# A Nanobody on the Strand and Helix Face of a Sulfur Carrier Protein

The target is a sulfur transfer protein involved in thiamine biosynthesis, from a member of the Verrucomicrobiota; proteins of this family carry sulfur for building the vitamin's thiazole ring. The binder is a nanobody, a single antibody domain of 124 residues.

Target sequence: MPDECRIHVNGKEATVPAGTSVSDLLVSLGYPAKIVLVELNKEVLPRREWSVRRLQPEDRVEVLRVVAGG

Starting nanobody sequence: QVQLQESGGGLVQAGGSLKLSCTASGLTLSDYNMGWFRQIARKKREFVASISSRVGIKNYLDSVKGRFIISRDDAKNTLYLQMNSLKPEDTAVYYCAAGNIAYDPDDPSRYAYWGQGTQVTVSS

A model of the two together, with the target as the first chain:
Amino acid sequence: MPDECRIHVNGKEATVPAGTSVSDLLVSLGYPAKIVLVELNKEVLPRREWSVRRLQPEDRVEVLRVVAGG
Amino acid sequence: QVQLQESGGGLVQAGGSLKLSCTASGLTLSDYNMGWFRQIARKKREFVASISSRVGIKNYLDSVKGRFIISRDDAKNTLYLQMNSLKPEDTAVYYCAAGNIAYDPDDPSRYAYWGQGTQVTVSS
């Protein structure tokens, strides 16, 4: 298993440690979790799944800010 | 008082290598999103590389991918930039920066603390 994997966040390449969850990604990048939605591979990922969903090589993550609060 | 100090710059021939260091005081590097930027006279600061807080998510400018490696040593509270296969176009003042937001790592406005810079000159 490689120690790191390549993913795409909002259209830009990023390298994450193997085993990084979507929740880890959001916290590490500084996204305020209460005001964002996540699409993983073009499907909305429910908030309850963020902590258990591990990023896979070439995953495409779109982080969308919710306007007018959270 | 937060301070960032860069070191390791200098004159090197094209194809050579340099390793830049950025030592921090007044903050714990792993709690911050850390970046390297560079600036050539008459140009805006250009993003080079970043490493996110704790997890260590890395981003690179396309033109340095595969040549530059960002890393940090949490025990020494030090950020590194290993620069290999240097080109004259890499000549610039290199700055270390720290911020709280890493989702726009190439935006200098996301970084609150900056070092004074270290000169890297790559000769033909």

Residues are numbered sequentially along each chain as shown, not by an antibody numbering scheme.

## The site and the starting interface

The nanobody lay across a strand of the target running from Lys12 to Pro17, the neighbouring helix from Asp24 to Leu29, and the loop just after it, with Gly30 and Tyr31. Glu4 and Arg65, on other strands, bordered the site. The surface was mixed: oily patches at Val16, Leu25 and Leu29, acidic groups at Glu4, Glu13 and Asp24, and basic ones at Lys12 and Arg65.

Most of the binder's contacts came from CDR2. Ser52 and Ser53 met the target's Ser28, Val55 lay against Pro17 and Ser28, and Ile57 reached the oily patch. Lys58 paired with Glu4, Asn59 rested on Ala14, and the framework residue Lys65 formed a salt bridge with Glu13. From CDR3, Ala102 and Tyr103 ran backbone to backbone with Leu29, while Asp106 paired with Lys12.

Every structure described here is a computed model, and the effects on binding were predicted by scoring those modelled interfaces, not measured in a laboratory. Each candidate carried one substitution in the current lead, which at first was the starting design.

## The CDR2 strand against the target's edge

The first candidate carried Lys58→Asn. In the starting design, the Lys58 side chain formed a salt bridge with the target's Glu4, while its backbone hydrogen-bonded to the backbone of Thr15. The substitution was expected to reduce affinity, and the starting design remained the current lead. The model no longer gave a dependable placement for the complex, so no new contacts could be read. Asn is shorter and uncharged, so the likely cost was the lost attraction to Glu4.

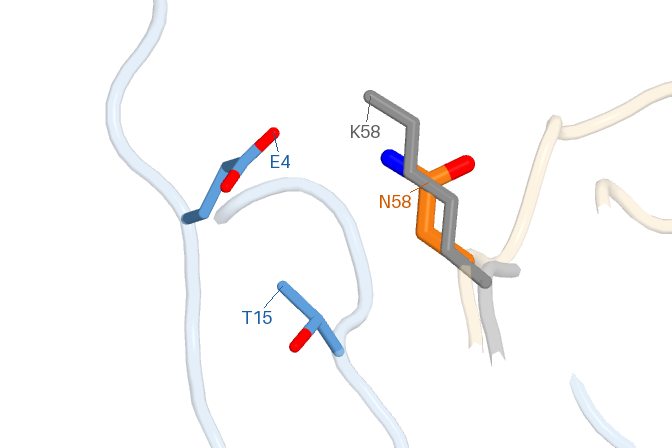
Close-up of Lys58→Asn, with the old side chain in gray, the new one in orange and the target's Glu4 and Thr15 in blue. Each close-up shows one of several predicted models, with close polar atoms joined by dashes; the text follows the consensus of the predictions, so the two can differ.

Next came Val55→Arg, also in CDR2. Val55 had lain against the target's Pro17 and Ser28, a small oily contact at the end of the strand. Affinity was expected to fall with Arg here, and the current lead was kept. Again the modelled arrangement was too uncertain to yield contacts. A long, charged side chain probably suited a place filled by a compact, oily one poorly.

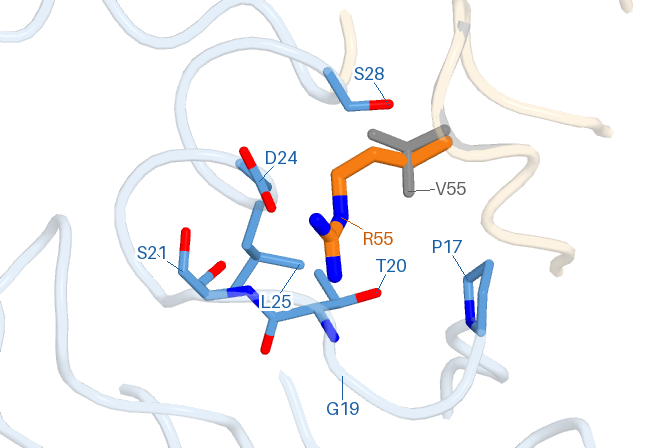
Close-up of Val55→Arg laid onto the earlier design's pose, with the target's Pro17, Asp24, Leu25 and Ser28 among the residues drawn.

The third candidate, Ser53→Ala, removed a single hydroxyl group. Ser53 had touched the target through its backbone, which hydrogen-bonded to Ser28; its side chain had no listed contact. This substitution, too, was expected to reduce affinity, and it was not carried forward. The complex could not be placed reliably. The contacts do not explain the result, since Ala has the same backbone and the missing hydroxyl had no recorded partner.

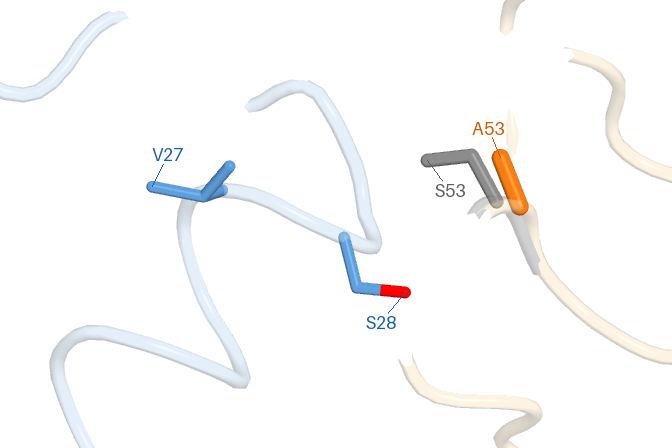
Close-up of Ser53→Ala, with the target's Val27 and Ser28.

Attention returned to position 58 with Lys58→Ile. The residue being replaced was still the one that paired with Glu4 and hydrogen-bonded through its backbone to Thr15. Ile was predicted to weaken binding, so Lys58 stayed. No trustworthy contacts emerged from the model. Like Asn, Ile has no positive charge to offer Glu4, which is the simplest reading of both results.

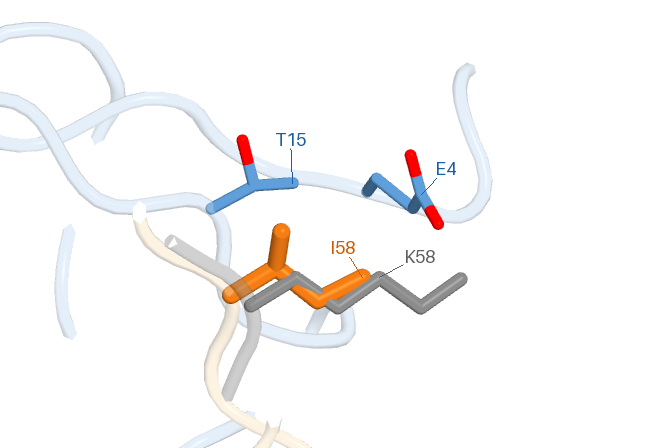
Close-up of Lys58→Ile, with the target's Glu4 and Thr15.

Val55→Gln then tested a polar but uncharged side chain where Val55 met Pro17 and Ser28. It was expected to reduce affinity, and the current lead stood. The predicted pose was not firm enough to show what Gln touched. Gln is longer than Val and carries a polar amide, which may have been a poor exchange for the oily contact.

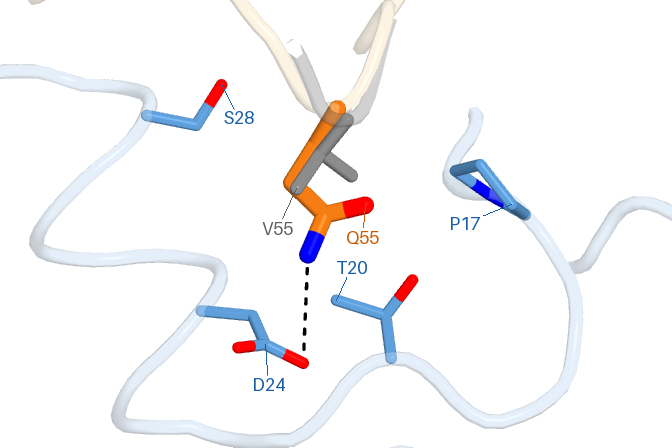
Close-up of Val55→Gln, with the target's Pro17, Thr20, Asp24 and Ser28.

The same position next received Val55→Leu, which kept the oily character that had served against Pro17 and Ser28 but added length. Here as well, a reduction in affinity was expected, and Val55 was retained. The binding arrangement was again unresolved. Since Leu is as oily as Val, size or shape seems the likelier problem.

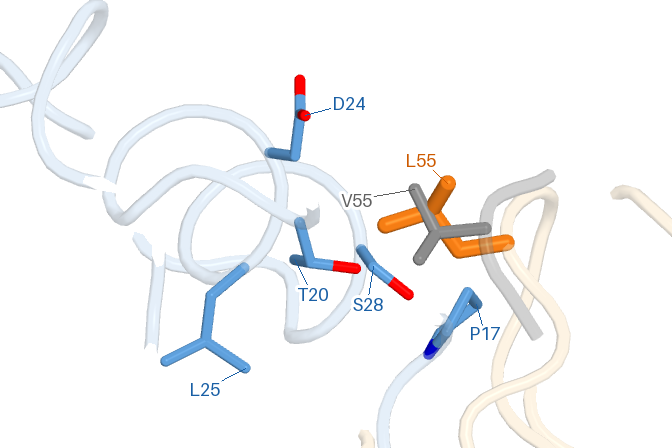
Close-up of Val55→Leu, with the target's Pro17, Thr20, Asp24, Leu25 and Ser28.

Two residues along, the next candidate was Ile57→Val, a trim of one carbon. Ile57 had rested on the target's Val16, Leu25 and Leu29, in the oily centre of the interface. The shorter side chain was expected to enhance affinity, and this candidate became the current lead. Val57 covered the same three residues. Elsewhere, Val55 now lay against Asp24, and the Asn59 side chain hydrogen-bonded to the backbone of Glu13. In exchange, Ser52 lost its close packing with Ser28, and Tyr103 lost its packing with Gly30 and Tyr31. The slimmer side chain may have let CDR2 settle slightly differently while keeping its oily contact.

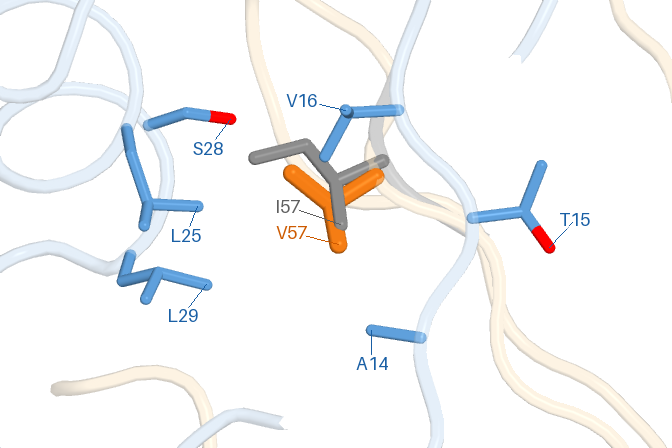
Close-up of Ile57→Val, with the target's Val16, Leu25, Ser28 and Leu29 among the residues drawn.

Gly56→Met placed a large, flexible side chain between Val55 and Val57. Gly56 itself had made only slight contact with the target's Thr15, Pro17 and Ser28. The substitution was expected to reduce affinity, leaving the current lead in place. The model gave no settled view of where Met56 went. Its bulk, set where there had been no side chain at all, is the plainest suspect.

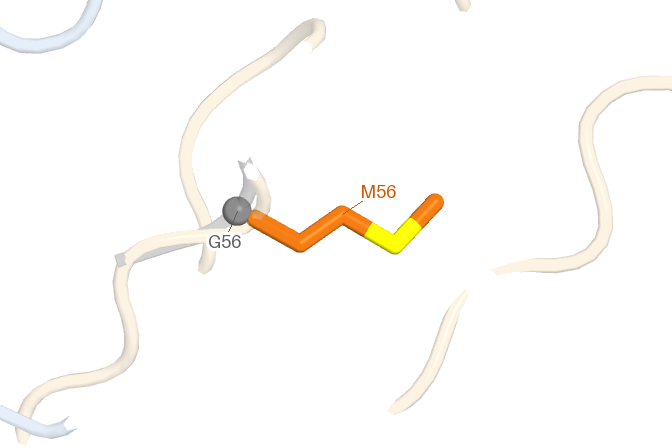
Close-up of Gly56→Met, with no target residue close enough to be drawn.

Val57→His followed, on the side chain that covered Val16, Leu25 and Leu29. A large loss of affinity was expected, and Val57 was kept. The interface could not be modelled with any assurance. His is bulkier and more polar than Val, so it probably fitted an oily patch badly.

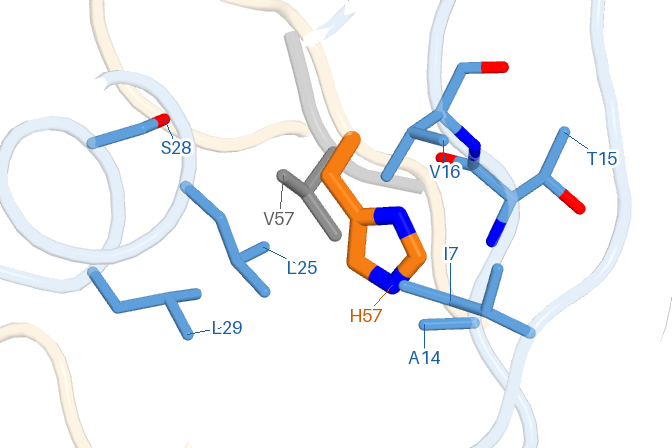
Close-up of Val57→His laid onto the earlier design's pose, with the target's Val16, Leu25, Ser28 and Leu29 among the residues drawn.

## The CDR3 tyrosine and its CDR2 neighbours

The next candidate moved to CDR3 with Tyr103→Phe, which keeps the aromatic ring and removes its hydroxyl. In the current lead, Tyr103 paired backbone to backbone with the target's Leu29 and also lay against it. Phe was expected to reduce affinity, and it was not adopted. The complex had no reliable modelled pose. The contacts leave this unexplained, because the hydroxyl had no listed hydrogen bond in that lead.

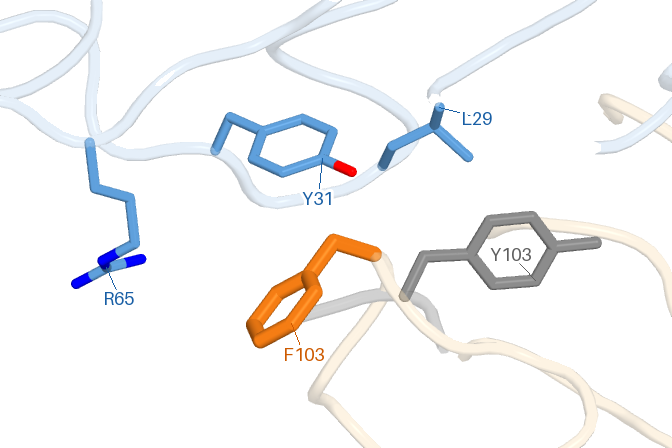
Close-up of Tyr103→Phe, with the target's Leu29, Tyr31 and Arg65.

Asn59→Gln lengthened a CDR2 side chain by one carbon while keeping its amide. Asn59 had been hydrogen-bonding to the backbone of the target's Glu13. The longer residue was expected to enhance affinity greatly, and the candidate became the current lead. Gln59 gave up that hydrogen bond and rested on Ala14 instead. In CDR3, Ala102 regained both its backbone pairing and its packing with Leu29, and Tyr103 again lay against Gly30. The added length may have favored the contact with Ala14, though that alone hardly accounts for so large a predicted gain.

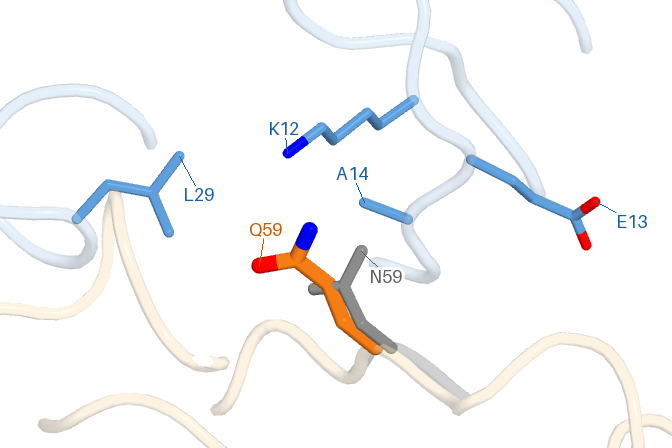
Close-up of Asn59→Gln, with the target's Lys12, Glu13, Ala14 and Leu29.

With Gln59 in place, Tyr103→Gln was tried. Tyr103 now paired through its backbone with Leu29, lay against Gly30 and Tyr31, and hydrogen-bonded through its side chain to Arg65. Its replacement was expected to reduce affinity, so the current lead was unchanged. The Gln103 side chain hydrogen-bonded to the backbone of Gly30, but the other contacts of Tyr103 were gone, as was Ala102's backbone pairing with Leu29. Losing both backbone links to Leu29 probably outweighed the one new bond.

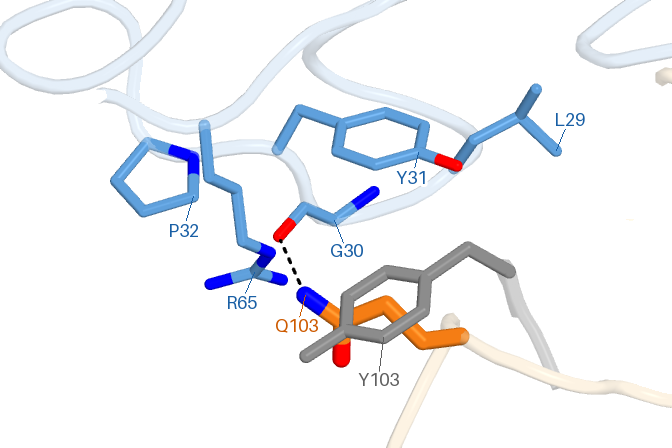
Close-up of Tyr103→Gln, with the target's Leu29, Gly30, Tyr31, Pro32 and Arg65.

Tyr103→Asp put a short, negatively charged side chain in the same place, where Tyr103 had met Leu29, Gly30, Tyr31 and Arg65. Affinity was expected to drop sharply, and Tyr103 remained. No clear pose was obtained, so there was no sign of a salt bridge with Arg65. A charge beside the largely uncharged surface of Gly30 and Tyr31 may have been costly.

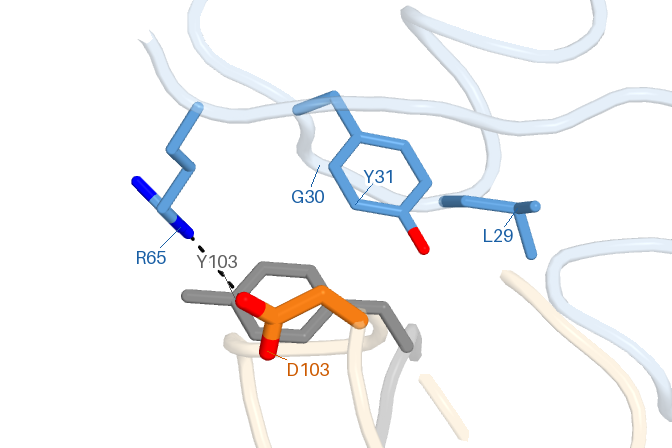
Close-up of Tyr103→Asp, with the target's Leu29, Gly30, Tyr31 and Arg65.

Back in CDR2, Val57→Leu offered another oily side chain to Val16, Leu25 and Leu29, the residues Val57 already covered. It was nonetheless expected to reduce affinity greatly, and the current lead held. The model could not place the complex dependably. Leu is the same size as the original Ile but branches further from the backbone, so shape may matter here as much as oiliness.

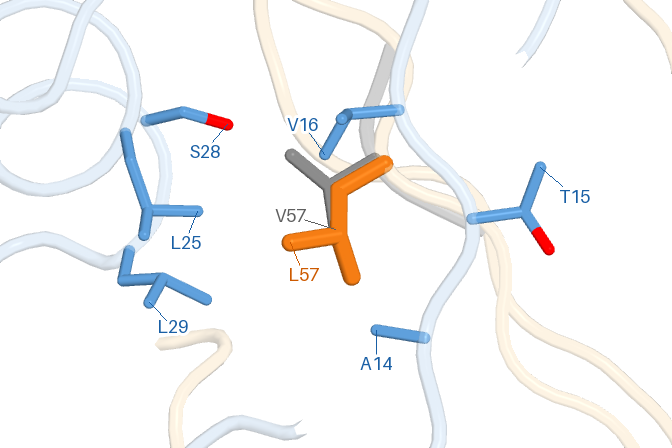
Close-up of Val57→Leu, with the target's Val16, Leu25, Ser28 and Leu29 among the residues drawn.

## Around Ser28 and the helix end

Ser52→Gly removed a whole side chain from CDR2. That side chain had hydrogen-bonded to the side chain of the target's Ser28. The substitution was expected to enhance affinity greatly, and the candidate became the current lead. Gly52 made only light contact with Ser28, but its neighbours gained. The Ser53 side chain hydrogen-bonded to the backbone of Val27, the backbones of Ser53 and Ser28 paired, and the backbone of Val57 hydrogen-bonded to Ser28. Gly is small and flexible, which may have let the loop settle into these bonds.

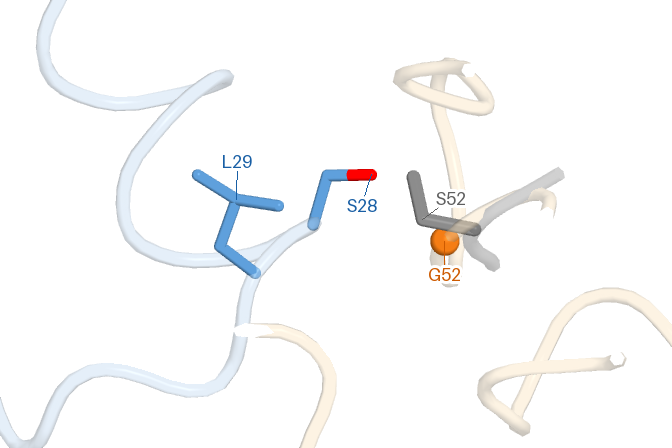
Close-up of Ser52→Gly, with the target's Ser28 and Leu29.

Tyr103→Thr came next. In the new lead, Tyr103 paired backbone to backbone with Leu29 and lay against Gly30 and Tyr31. Thr was expected to leave affinity about the same, and with no gain to carry forward, Tyr103 stayed. Thr103 kept only the contact with Tyr31. Unlike the Gln candidate, this one had no recorded loss of Ala102's pairing with Leu29, which may be why the smaller side chain was tolerated.

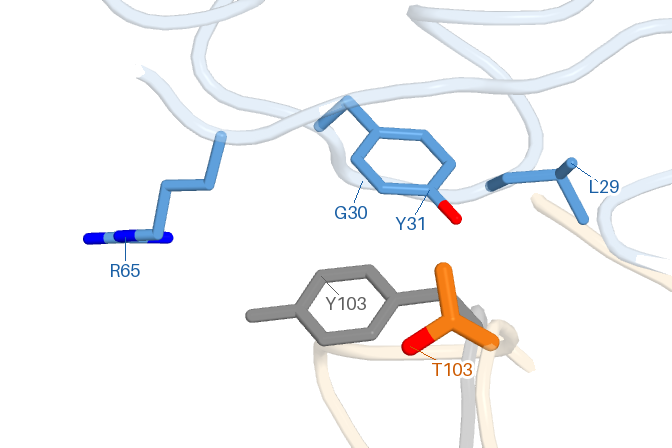
Close-up of Tyr103→Thr, with the target's Leu29, Gly30, Tyr31 and Arg65.

Val55→Gly then stripped position 55 of its side chain, which in the current lead lay against the target's Asp24. A large reduction in affinity was expected, and Val55 was kept. The modelled pose was not dependable. Gly has no side chain to cover this part of the helix, and its flexibility may also have loosened the strand.

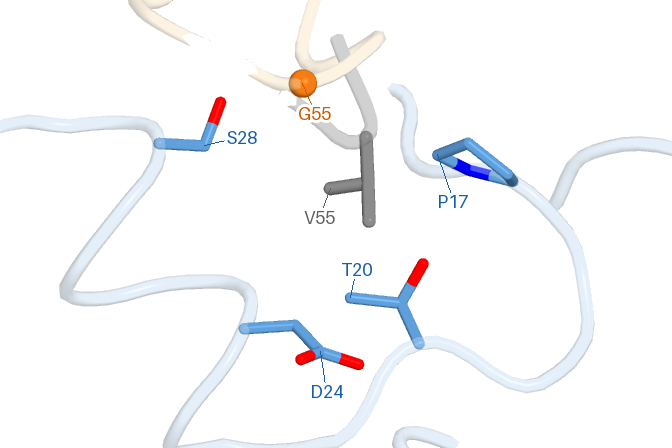
Close-up of Val55→Gly, with the target's Pro17, Thr20, Asp24 and Ser28.

## The resulting design

The best design was therefore the one with Ser52→Gly, Ile57→Val and Asn59→Gln together. It was expected to bind much more strongly than the starting nanobody, and its interface was modelled with confidence.

Final nanobody sequence: QVQLQESGGGLVQAGGSLKLSCTASGLTLSDYNMGWFRQIARKKREFVASIGSRVGVKQYLDSVKGRFIISRDDAKNTLYLQMNSLKPEDTAVYYCAAGNIAYDPDDPSRYAYWGQGTQVTVSS

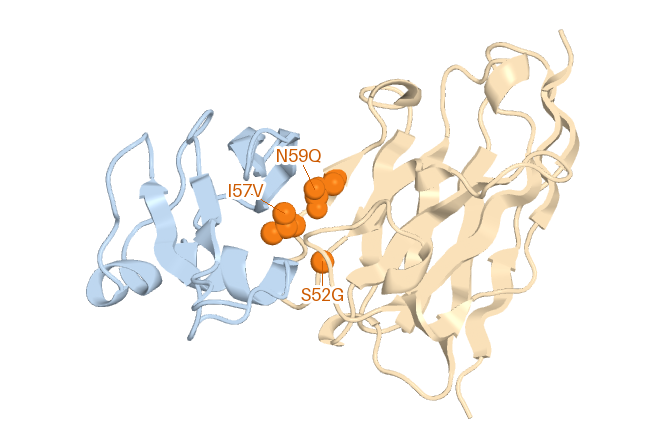
The whole final complex, with the target in pale blue, the binder in pale orange and the side chains that differ from the start as orange spheres.

## What this target wants from a binder

The predictions favor a CDR2 strand that fits closely, with small side chains where it meets the helix. At position 57, facing Val16, Leu25 and Leu29, they favor Val over Ile and count strongly against Leu and His: the patch wants an oily side chain of the right shape. Position 55 also favors Val. Arg, Gln and Leu were all expected to be worse, and Gly much worse, so both bulk and the absence of a side chain are best avoided.

Position 58 calls for a positive charge opposite Glu4, since neither Asn nor Ile was expected to replace Lys. Lys65 makes a similar pairing with Glu13, but it was never varied, so its importance is only inferred. At position 59, Gln was preferred to Asn, resting on Ala14.

Near Ser28, the predictions favor Gly at position 52, where giving up one hydrogen bond came with several others nearby. Ser53 is worth keeping: Ala was expected to be worse in the starting design, and the Ser hydroxyl later found a partner in the backbone of Val27. Gly56 should stay small, judging by Met, the only alternative tried.

In CDR3, backbone pairing with Leu29 through Ala102 and Tyr103 is a recurring feature. Tyr103 suits the surface of Gly30 and Tyr31, but Thr was expected to do about as well, so an aromatic ring is not strictly required. Gln and especially Asp are better avoided there, and Phe was disfavored for reasons the contacts do not show.

Some doubt remains. Each substitution was judged only in the lead of its moment, and a verdict might change in another background. The salt bridge between Asp106 and Lys12 was also absent from the final interface, and no candidate tested what that loss meant.